Edits to an antibody Fv against a gammaproteobacterial glutaredoxin

Target glutaredoxin: MRLTLFQRDHCHLCDLAYEVLVAAGVPDFDPVWIDGDAALEALYGMRIPVLRREDTAAELDWPFAADAVRQFLATS

Starting Fv, with heavy (HC) and light (LC) chains each numbered sequentially: VH: QVQLVQSGAEVKKPGASVKVSCKAFGYTSTNNDIHWVRQAPGQGLEWVGWIPRYSRFKRYAQKFQGRVTMTRDTSISTAYMELSRLRSDDTAVYYCARTSPSSRRNILFYWGQGTMVTVSS VL: DIQMTQSPSSVSASVGDRVTIACQASQSISINLNWYQQRPGKAPQLLIYKASNLQSGVPSRFSGSGSGTDFTLTINSLQPEDFATYYCQQSYILPLTFGGGTKLEIK

Predicted structure:
């Protein structure tokens, strides 16, 4: 399963999201920084950090804890 | 100013392993990501892999999967790249590189001096 | 994986000339394109990041432009120290990928 974490530089909440992903047992993800990208800023700027499943295009907005991440990944 | 200092040149036989170190000095106390990039003689730049603060999420280029291991020892601000089952086409200069002190972007602001690894019989 | 195609592979030019180097991505990378200069025997050095931002200490004769898939590095009024190899690199997603390089040689 391919996962993307949308994030920003100098982002405390994004650092917390890394800790949550570790706690959730997430094996892998693609980091994407939105900084200075007008299209990504418009989509995610008020929502970051955002976890996206690339297989379904489903997204999980902050705040999320490890159990929410596990449920998100388990959904078909 | 961030400075990355790599271990010295290595000469290896085919089938051996090499472990290159990359020690960070200066503004390196933040959790910055380390990328490894190699360059064969007369050739371009090739990404080998990446080790972030949370080293569990490290990523290797597909061609190195199963032969490369990247680790870090934060107590001495040092990252390592180990390449096993060496072949003659692994002969290259291996660079460590990282983002700015406070960024996790994939922009390679700072580069080590490079480590020449020569694989010959 | 995002493939980066860089052209030309080499160029001969004289001091004072204007040189343009192109870089194409196999899919949109927005502005996430960086340029590096590598002098012989040296590590690469960041020149331009995020398509058009000059790194600290880089002379204003260097400029970058583009977005999406097509990017350009321009060097106005070449100086002797500019004869080097130039690489583009996408920073949008892993694996990081580089263009094949452009060797800029004195005519």
């Amino acid at each position: 399963m391919r996962l993307t974490l949308f994030q920003r530089d100098h982002c405390h909440l994004c650092d917390l999201a890394y800790e949550v992903l570790v706690a959730a047992g997430v094996p892998d993800f693609d980091p994407v920084w939105i900084d200075g990208d007008a299209a990504l800023e418009a989509l995610y700027g008020m929502r970051i950090p955002v976890l996206r499943r690339e297989d379904t295009a489903a997204e999980l907005d902050w705040p999320f804890a490890a159990d929410a991440v596990r449920q998100f990944l388990a959904t078909s | 100013q961030v400075q990355l200092v790599q271990s010295g040149a290595e000469v290896k036989k085919p089938g051996a392993s090499v472990k290159v170190s990359c020690k960070a000095f200066g503004y390196t106390s933040t959790n910055n990501d380390i990328h490894w990039v190699r360059q064969a003689p007369g050739q371009g730049l090739e990404w080998v892999g990446w080790i972030p603060r949370y080293s569990r999420f490290k990523r290797y280029a597909q061609k190195f999967q199963g032969r490369v291991t990247m680790t870090r020892d934060t107590s001495i601000s040092t990252a390592y790249m180990e390449l096993s089952r060496l072949r003659s086409d692994d002969t290259a200069v291996y660079y460590c590189a990282r983002t700015s002190p406070s960024s996790r972007r994939n922009i390679l602001f700072y580069w080590g001096q490079g480590t020449m690894v020569t694989v010959s019989s | 994986d995002i493939q980066m195609t860089q052209s030309p592979s080499s160029v001969s030019a004289s001091v004072g000339d204007r040189v343009t180097i192109a870089c194409q991505a196999s899919q949109s990378i927005s502005i996430n394109l960086n340029w590096y200069q590598q002098r012989p025997g040296k590590a690469p050095q960041l020149l331009i990041y995020k398509a058009s931002n000059l790194q600290s200490g880089v002379p204003s004769r260097f400029s970058g432009s583009g977005s999406g898939t097509d990017f350009t590095l321009t060097i106005n009024s070449l100086q002797p120290e500019d004869f080097a190899t130039y690489y583009c690199q996408q920073s949008y997603i892993l694996p990081l990928t580089f263009g094949g390089g452009t060797k800029l040689e004195i005519k």

All structures and effects on binding are a computational model's plausible guesses; none was measured.

Round 1. HC Trp50Leu + HC Arg105Tyr + LC Ile31Leu + LC Ile93Asp altered four loops of the starting design, whose position on the target was too uncertain to assign contacts. The variant was predicted to bind less favorably than this parent and was dropped. It was no easier to place, leaving the decline unexplained.

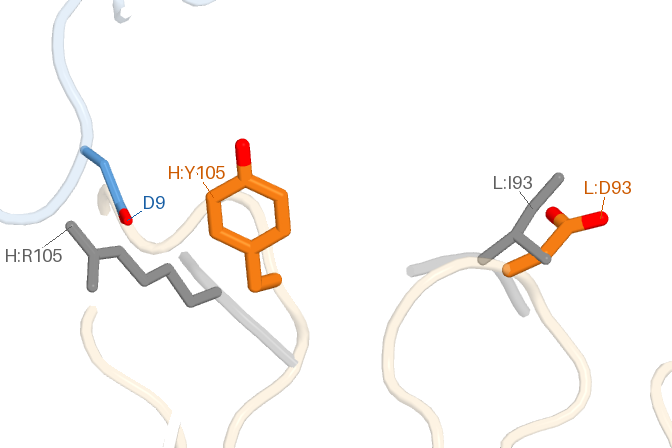
HC Arg105Tyr + LC Ile93Asp near target Asp9, with the parent overlaid on the new pose (old side chains gray, new orange, target residues blue). These views use one predicted model apiece and draw its polar contacts as dashes; the text follows the consensus of the predictions, so the two can differ.

Round 2. LC Asn32Lys replaced a CDR-L1 residue whose contacts were unknown. With lysine swapped in, predicted binding ended up about like the parent's, and the edit was not kept. The lysine hydrogen-bonded to the backbone of target Trp33, which was apparently insufficient alone.

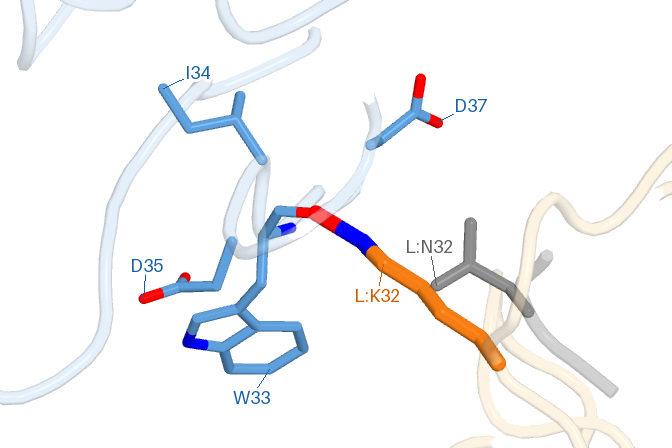
LC Asn32Lys with target Trp33, Ile34, Asp35 and Asp37.

Round 3. HC Ser102Asp + HC Arg105Glu + LC Ser91Asp placed acidic side chains at CDR-H3 and CDR-L3 positions without defined contacts. When these were introduced, predicted binding declined, and the parent stayed. No reliable pose emerged, although added carboxylates might be repelled by this acidic target.

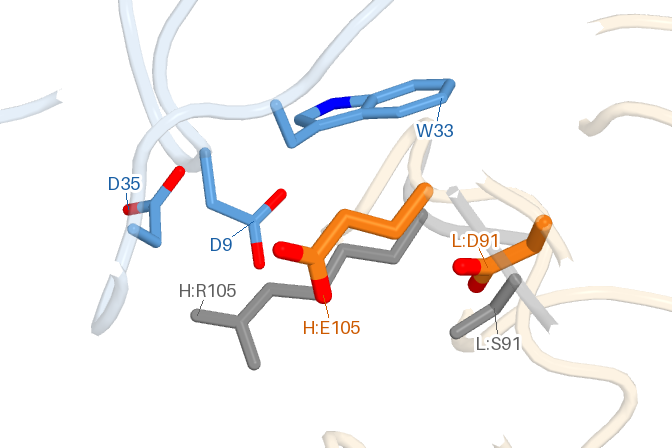
HC Arg105Glu + LC Ser91Asp with target Asp9, Trp33 and Asp35.

Round 4. HC Tyr54Leu + LC Ser30Met + LC Asn32Met + LC Ile93Phe put hydrophobic side chains at positions whose partners were likewise unknown. Association was expected to weaken, and the set was discarded. The complex remained too uncertain to suggest why.

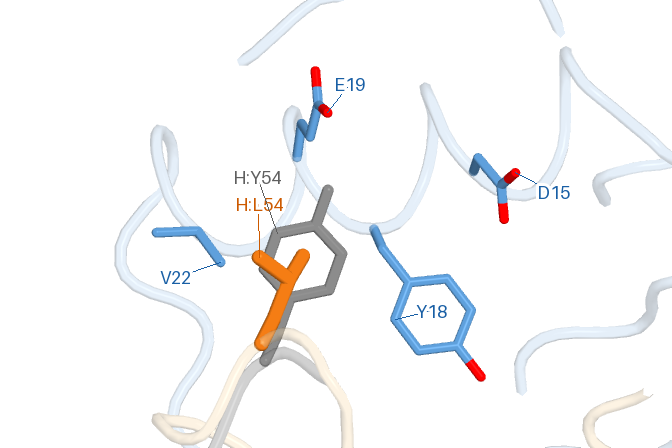
HC Tyr54Leu with target Asp15, Tyr18, Glu19 and Val22.

Round 5. HC Tyr54Ile + HC Ser55Gly + HC Pro101Glu + LC Asn32Lys were made in the same unplaced parent. The variant was modelled as binding more favorably and became the parent. In CDR-H2, HC Ile54 lay against helical target residues Tyr18 and Glu19, while LC Lys32 hydrogen-bonded to the target backbone at Trp33 and Asp35. HC Gly55 and Glu101 made no lasting contact. Anchoring by both chains may have settled the pose, though no edit could be singled out here.

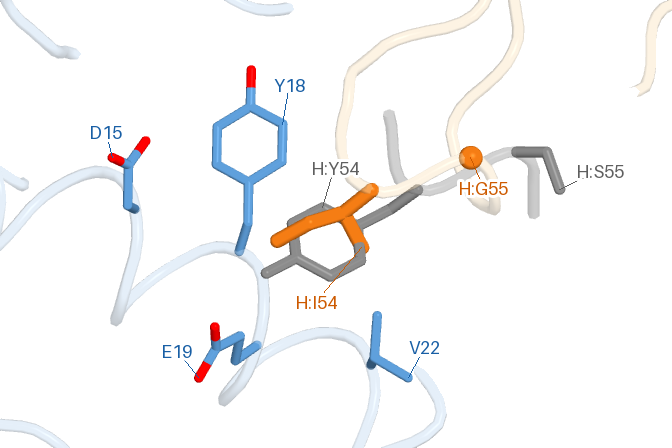
HC Tyr54Ile + HC Ser55Gly with target Asp15, Tyr18, Glu19 and Val22.

Round 6. HC Pro52Ala + HC Ser102Glu replaced a CDR-H2 proline grazing target Tyr18 and a CDR-H3 serine whose backbone hydrogen-bonded to target His10. The swap gave a stronger predicted binder, which was carried forward. Both contacts survived, but the pose shifted: HC Ile54 reached target Asp15, and LC Ile93 reached target Asp30. HC Arg56 left target Val22 and Val26, and LC Ser30 left target Gly36. The gain may have reflected this repositioning.

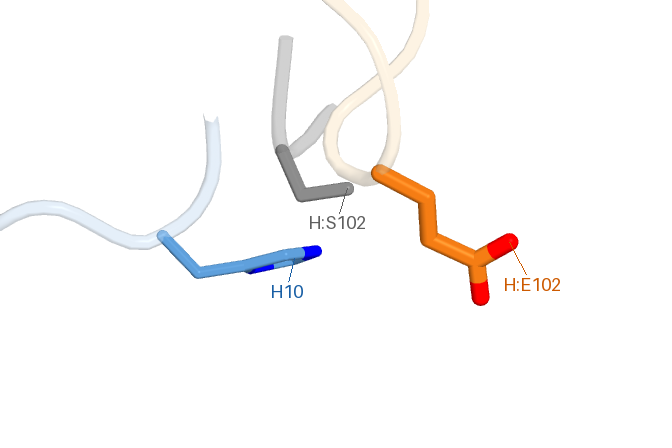
HC Ser102Glu beside target His10, with the parent overlaid on the new pose.

Round 7. HC Lys58Thr shortened a CDR-H2 residue that only brushed target Asp28. On its introduction, computed binding improved, and the edit was kept. Threonine touched that aspartate just as lightly, LC Ile93 moved from target Asp30 to Val32, and HC Phe57 lost target Val26. These contacts did not clearly explain the gain.

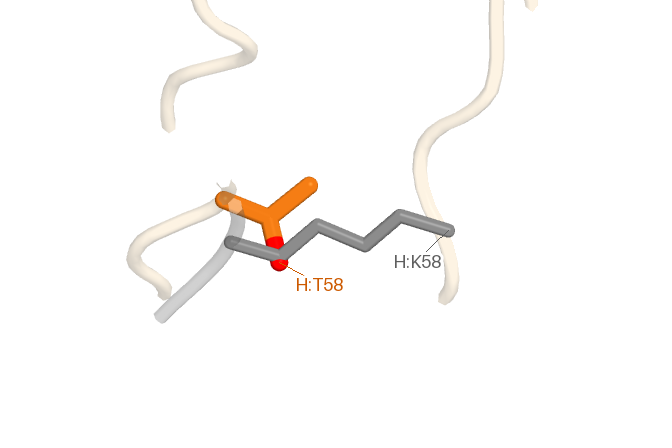
HC Lys58Thr, with no target residue near enough to draw.

Round 8. HC Phe109Ala removed a CDR-H3 ring with no persistent target contact. Association was expected to remain about the same, and the parent was retained. Alanine also made no regular contact, suggesting a position outside the interface.

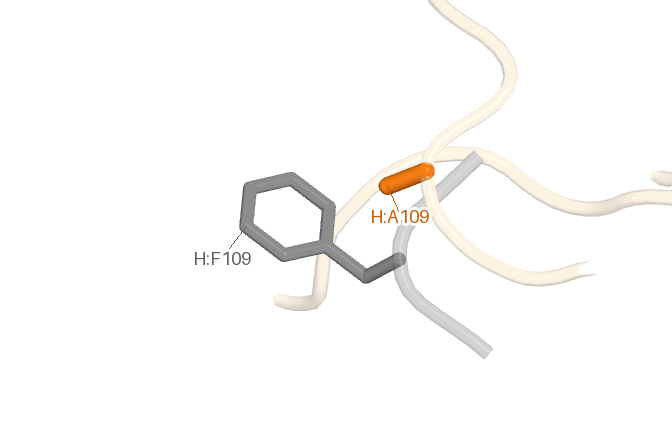
HC Phe109Ala, with no target residue close enough to show.

Round 9. HC Ile54Tyr restored the original residue where isoleucine rested against target Asp15, Tyr18 and Glu19. The variant was predicted to bind less favorably, so isoleucine stayed. Tyrosine kept the first two contacts but lost target Glu19, while HC Phe57 regained target Val26. The compact, branched side chain probably fitted the helix better than a large ring.

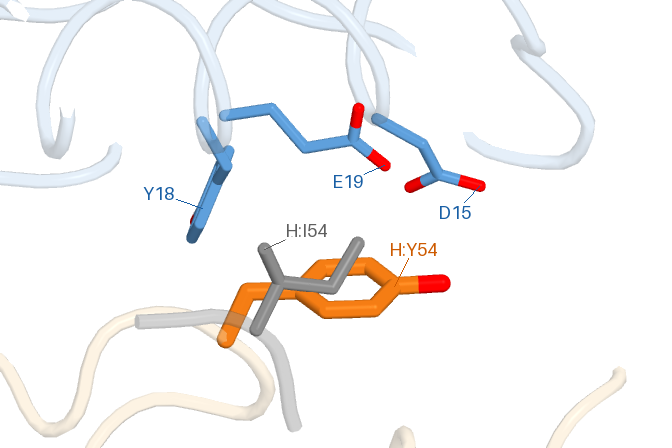
HC Ile54Tyr with target Asp15, Tyr18 and Glu19.

Round 10. HC Asn32Tyr + HC Arg56Gly + HC Ser103Ala changed each heavy-chain CDR; of the old residues, only the serine touched the target, lightly, at Asp9 and His10. The result was a stronger predicted binder and the next parent. The tyrosine and glycine made no stable contact, and the alanine skimmed target Asp9. However, HC Arg53 gained hydrogen bonds to target Gln7 and Tyr18 and packed against the latter. The benefit was plausibly indirect, through a rearranged CDR-H2.

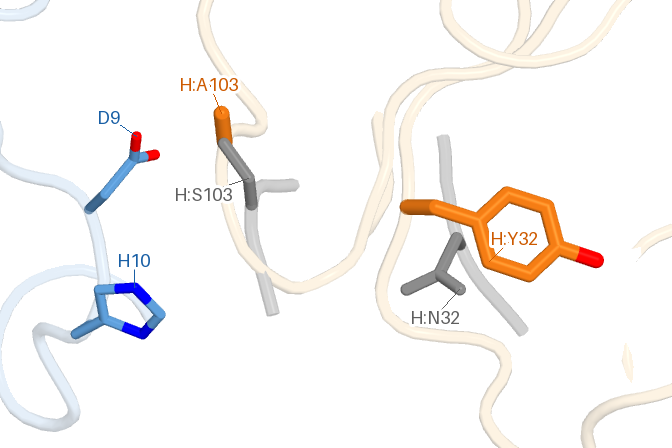
HC Ser103Ala + HC Asn32Tyr with target Asp9 and His10.

Round 11. HC Phe109Ala was repeated in the new parent, where the ring still lacked a target partner. Predicted binding held roughly steady, and the edit was not adopted. Alanine again found no partner, consistent with round 8.

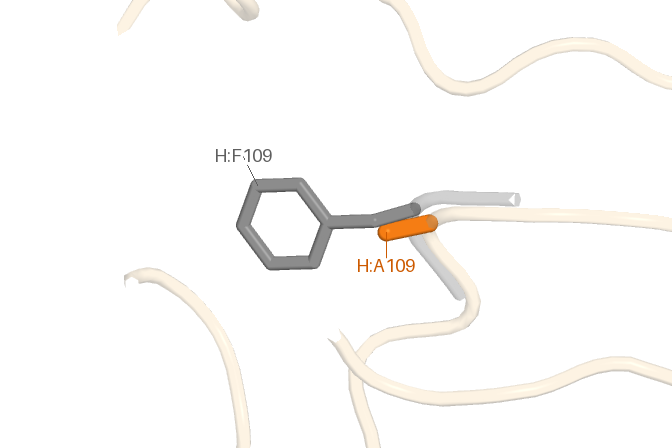
HC Phe109Ala, with no target residue within drawing range.

Round 12. HC Arg59Gln replaced a CDR-H2 arginine that formed a salt bridge with target Asp30 and a hydrogen bond to the backbone of target Phe29. Association was expected to weaken greatly, and arginine was retained. Glutamine preserved the backbone bond but offered the aspartate only a hydrogen bond. HC Arg53 also lost its bonds to target Gln7 and Tyr18. New LC hydrogen bonds to target Asp35, Gly36 and Asp37 did not compensate, suggesting that the charge pair helped hold CDR-H2 in place.

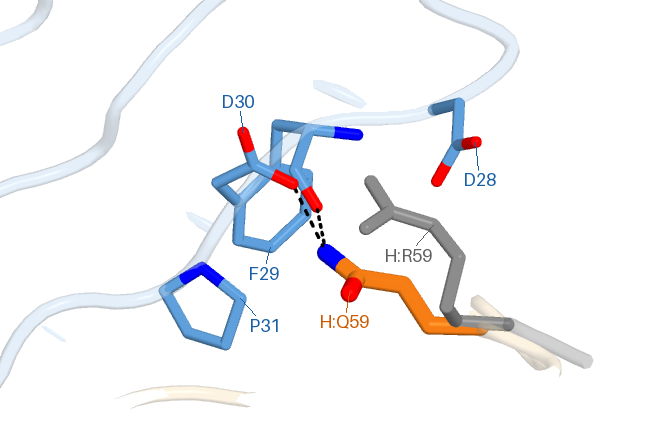
HC Arg59Gln with target Asp28, Phe29, Asp30 and Pro31.

Round 13. The edits were HC Phe57Ser + HC Arg59Ser + HC Arg104Phe + LC Ile31Pro. HC Phe57 had nestled among target Tyr18, Leu21, Val22, Pro27 and Phe29, and HC Arg59 had held target Phe29 and Asp30. HC Arg104 had paired with target Asp15, leaned on Trp33 and bonded through its own backbone to Asp9; LC Ile31 had grazed target Gly36. The variant was modelled as binding far less favorably and was dropped. It could not be placed reliably, probably because hydrophobic packing and salt bridges were removed together.

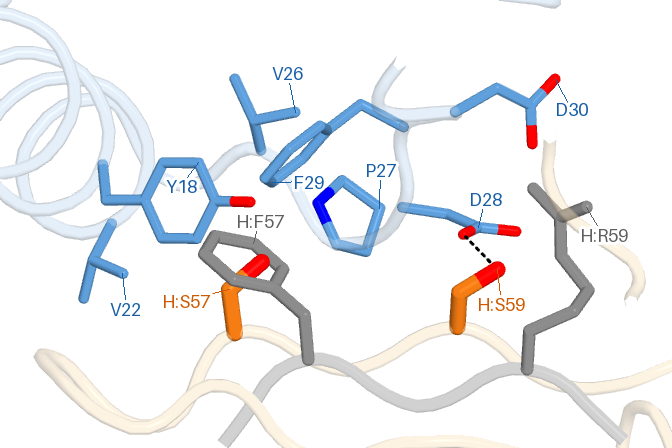
HC Phe57Ser + HC Arg59Ser with target Tyr18, Val22 and Val26 through Asp30.

Round 14. HC Phe57Gly alone removed the CDR-H2 ring from that largely hydrophobic target patch. This left a much weaker predicted binder, and the parent stood. No dependable pose remained, implying that the ring anchored the complex, although glycine may also have loosened the loop.

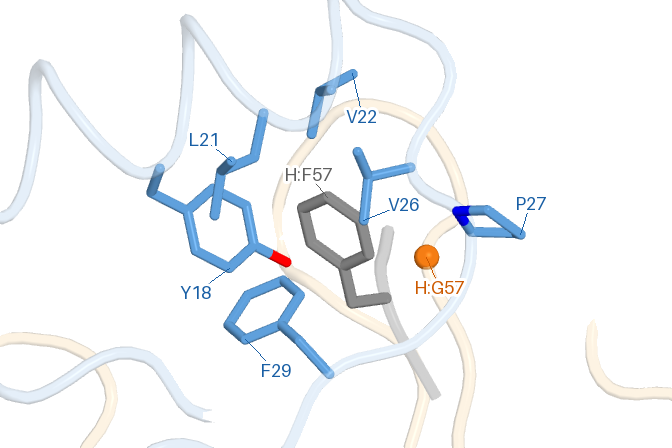
HC Phe57Gly with target Tyr18, Leu21, Val22, Val26, Pro27 and Phe29.

Round 15. The edits were HC Arg53Ser + HC Glu102Arg + LC Tyr92Asn. HC Arg53 had engaged target Gln7 and Tyr18 and formed a salt bridge with Asp15, HC Glu102 had held target His10 by packing and a backbone bond, and LC Tyr92 had brushed target Asp37. With these edits, predicted binding declined, and the parent was kept. The serine lost contact, HC Arg102 merely skimmed target Asp9 and His10, and the asparagine remained marginal. These losses apparently outweighed new links from HC Arg105 to target Asp15 and from LC Ser30 to target Gly36.

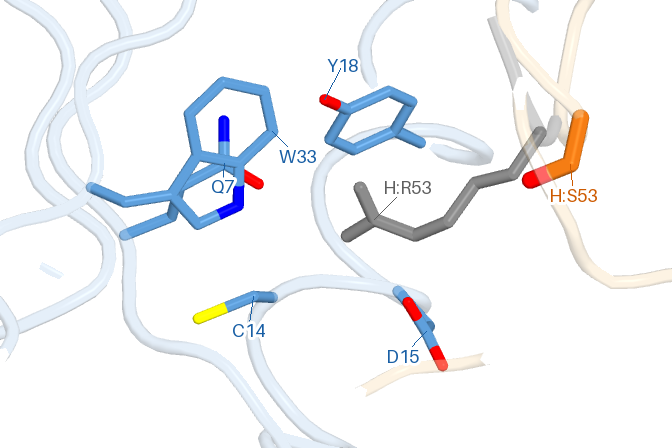
HC Arg53Ser with target Gln7, Cys14, Asp15, Tyr18 and Trp33.

The best design combined the edits of rounds 5, 6, 7 and 10. It was predicted to bind far better than the start, with moderate confidence in its interface.

Final sequence: VH: QVQLVQSGAEVKKPGASVKVSCKAFGYTSTNYDIHWVRQAPGQGLEWVGWIARIGGFTRYAQKFQGRVTMTRDTSISTAYMELSRLRSDDTAVYYCARTSEEARRNILFYWGQGTMVTVSS VL: DIQMTQSPSSVSASVGDRVTIACQASQSISIKLNWYQQRPGKAPQLLIYKASNLQSGVPSRFSGSGSGTDFTLTINSLQPEDFATYYCQQSYILPLTFGGGTKLEIK

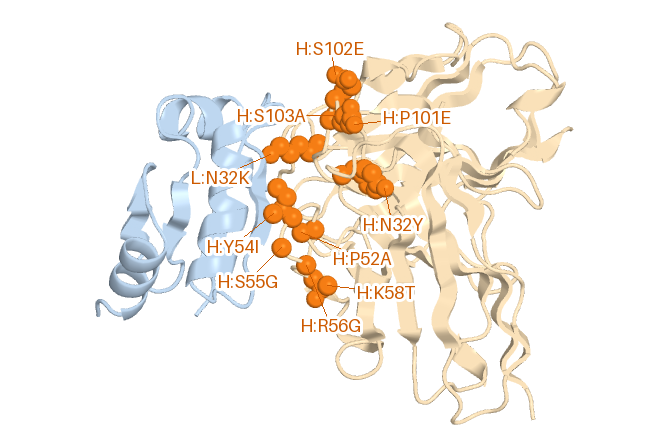
The final complex, with the target pale blue, the binder pale orange and side chains differing from the start as orange spheres.

Against this target, the predictions favored hydrophobic anchors flanked by positive charge. Single edits supported a large nonpolar ring at HC 57, arginine at HC 59 facing target Asp30, and isoleucine over tyrosine at HC 54. Contacts and combined edits suggested, less directly, arginines at HC 53 and 104 for target Asp15 and at HC 105 for target Asp9. HC Glu102 against target His10, LC Lys32 at the backbone of target Trp33, and HC Trp50 and LC Leu94 on target Pro31 completed the interface. The predictions disfavored stripping the HC 57 ring, neutralizing the interface arginines, or adding several acidic residues to the CDR3 loops at once.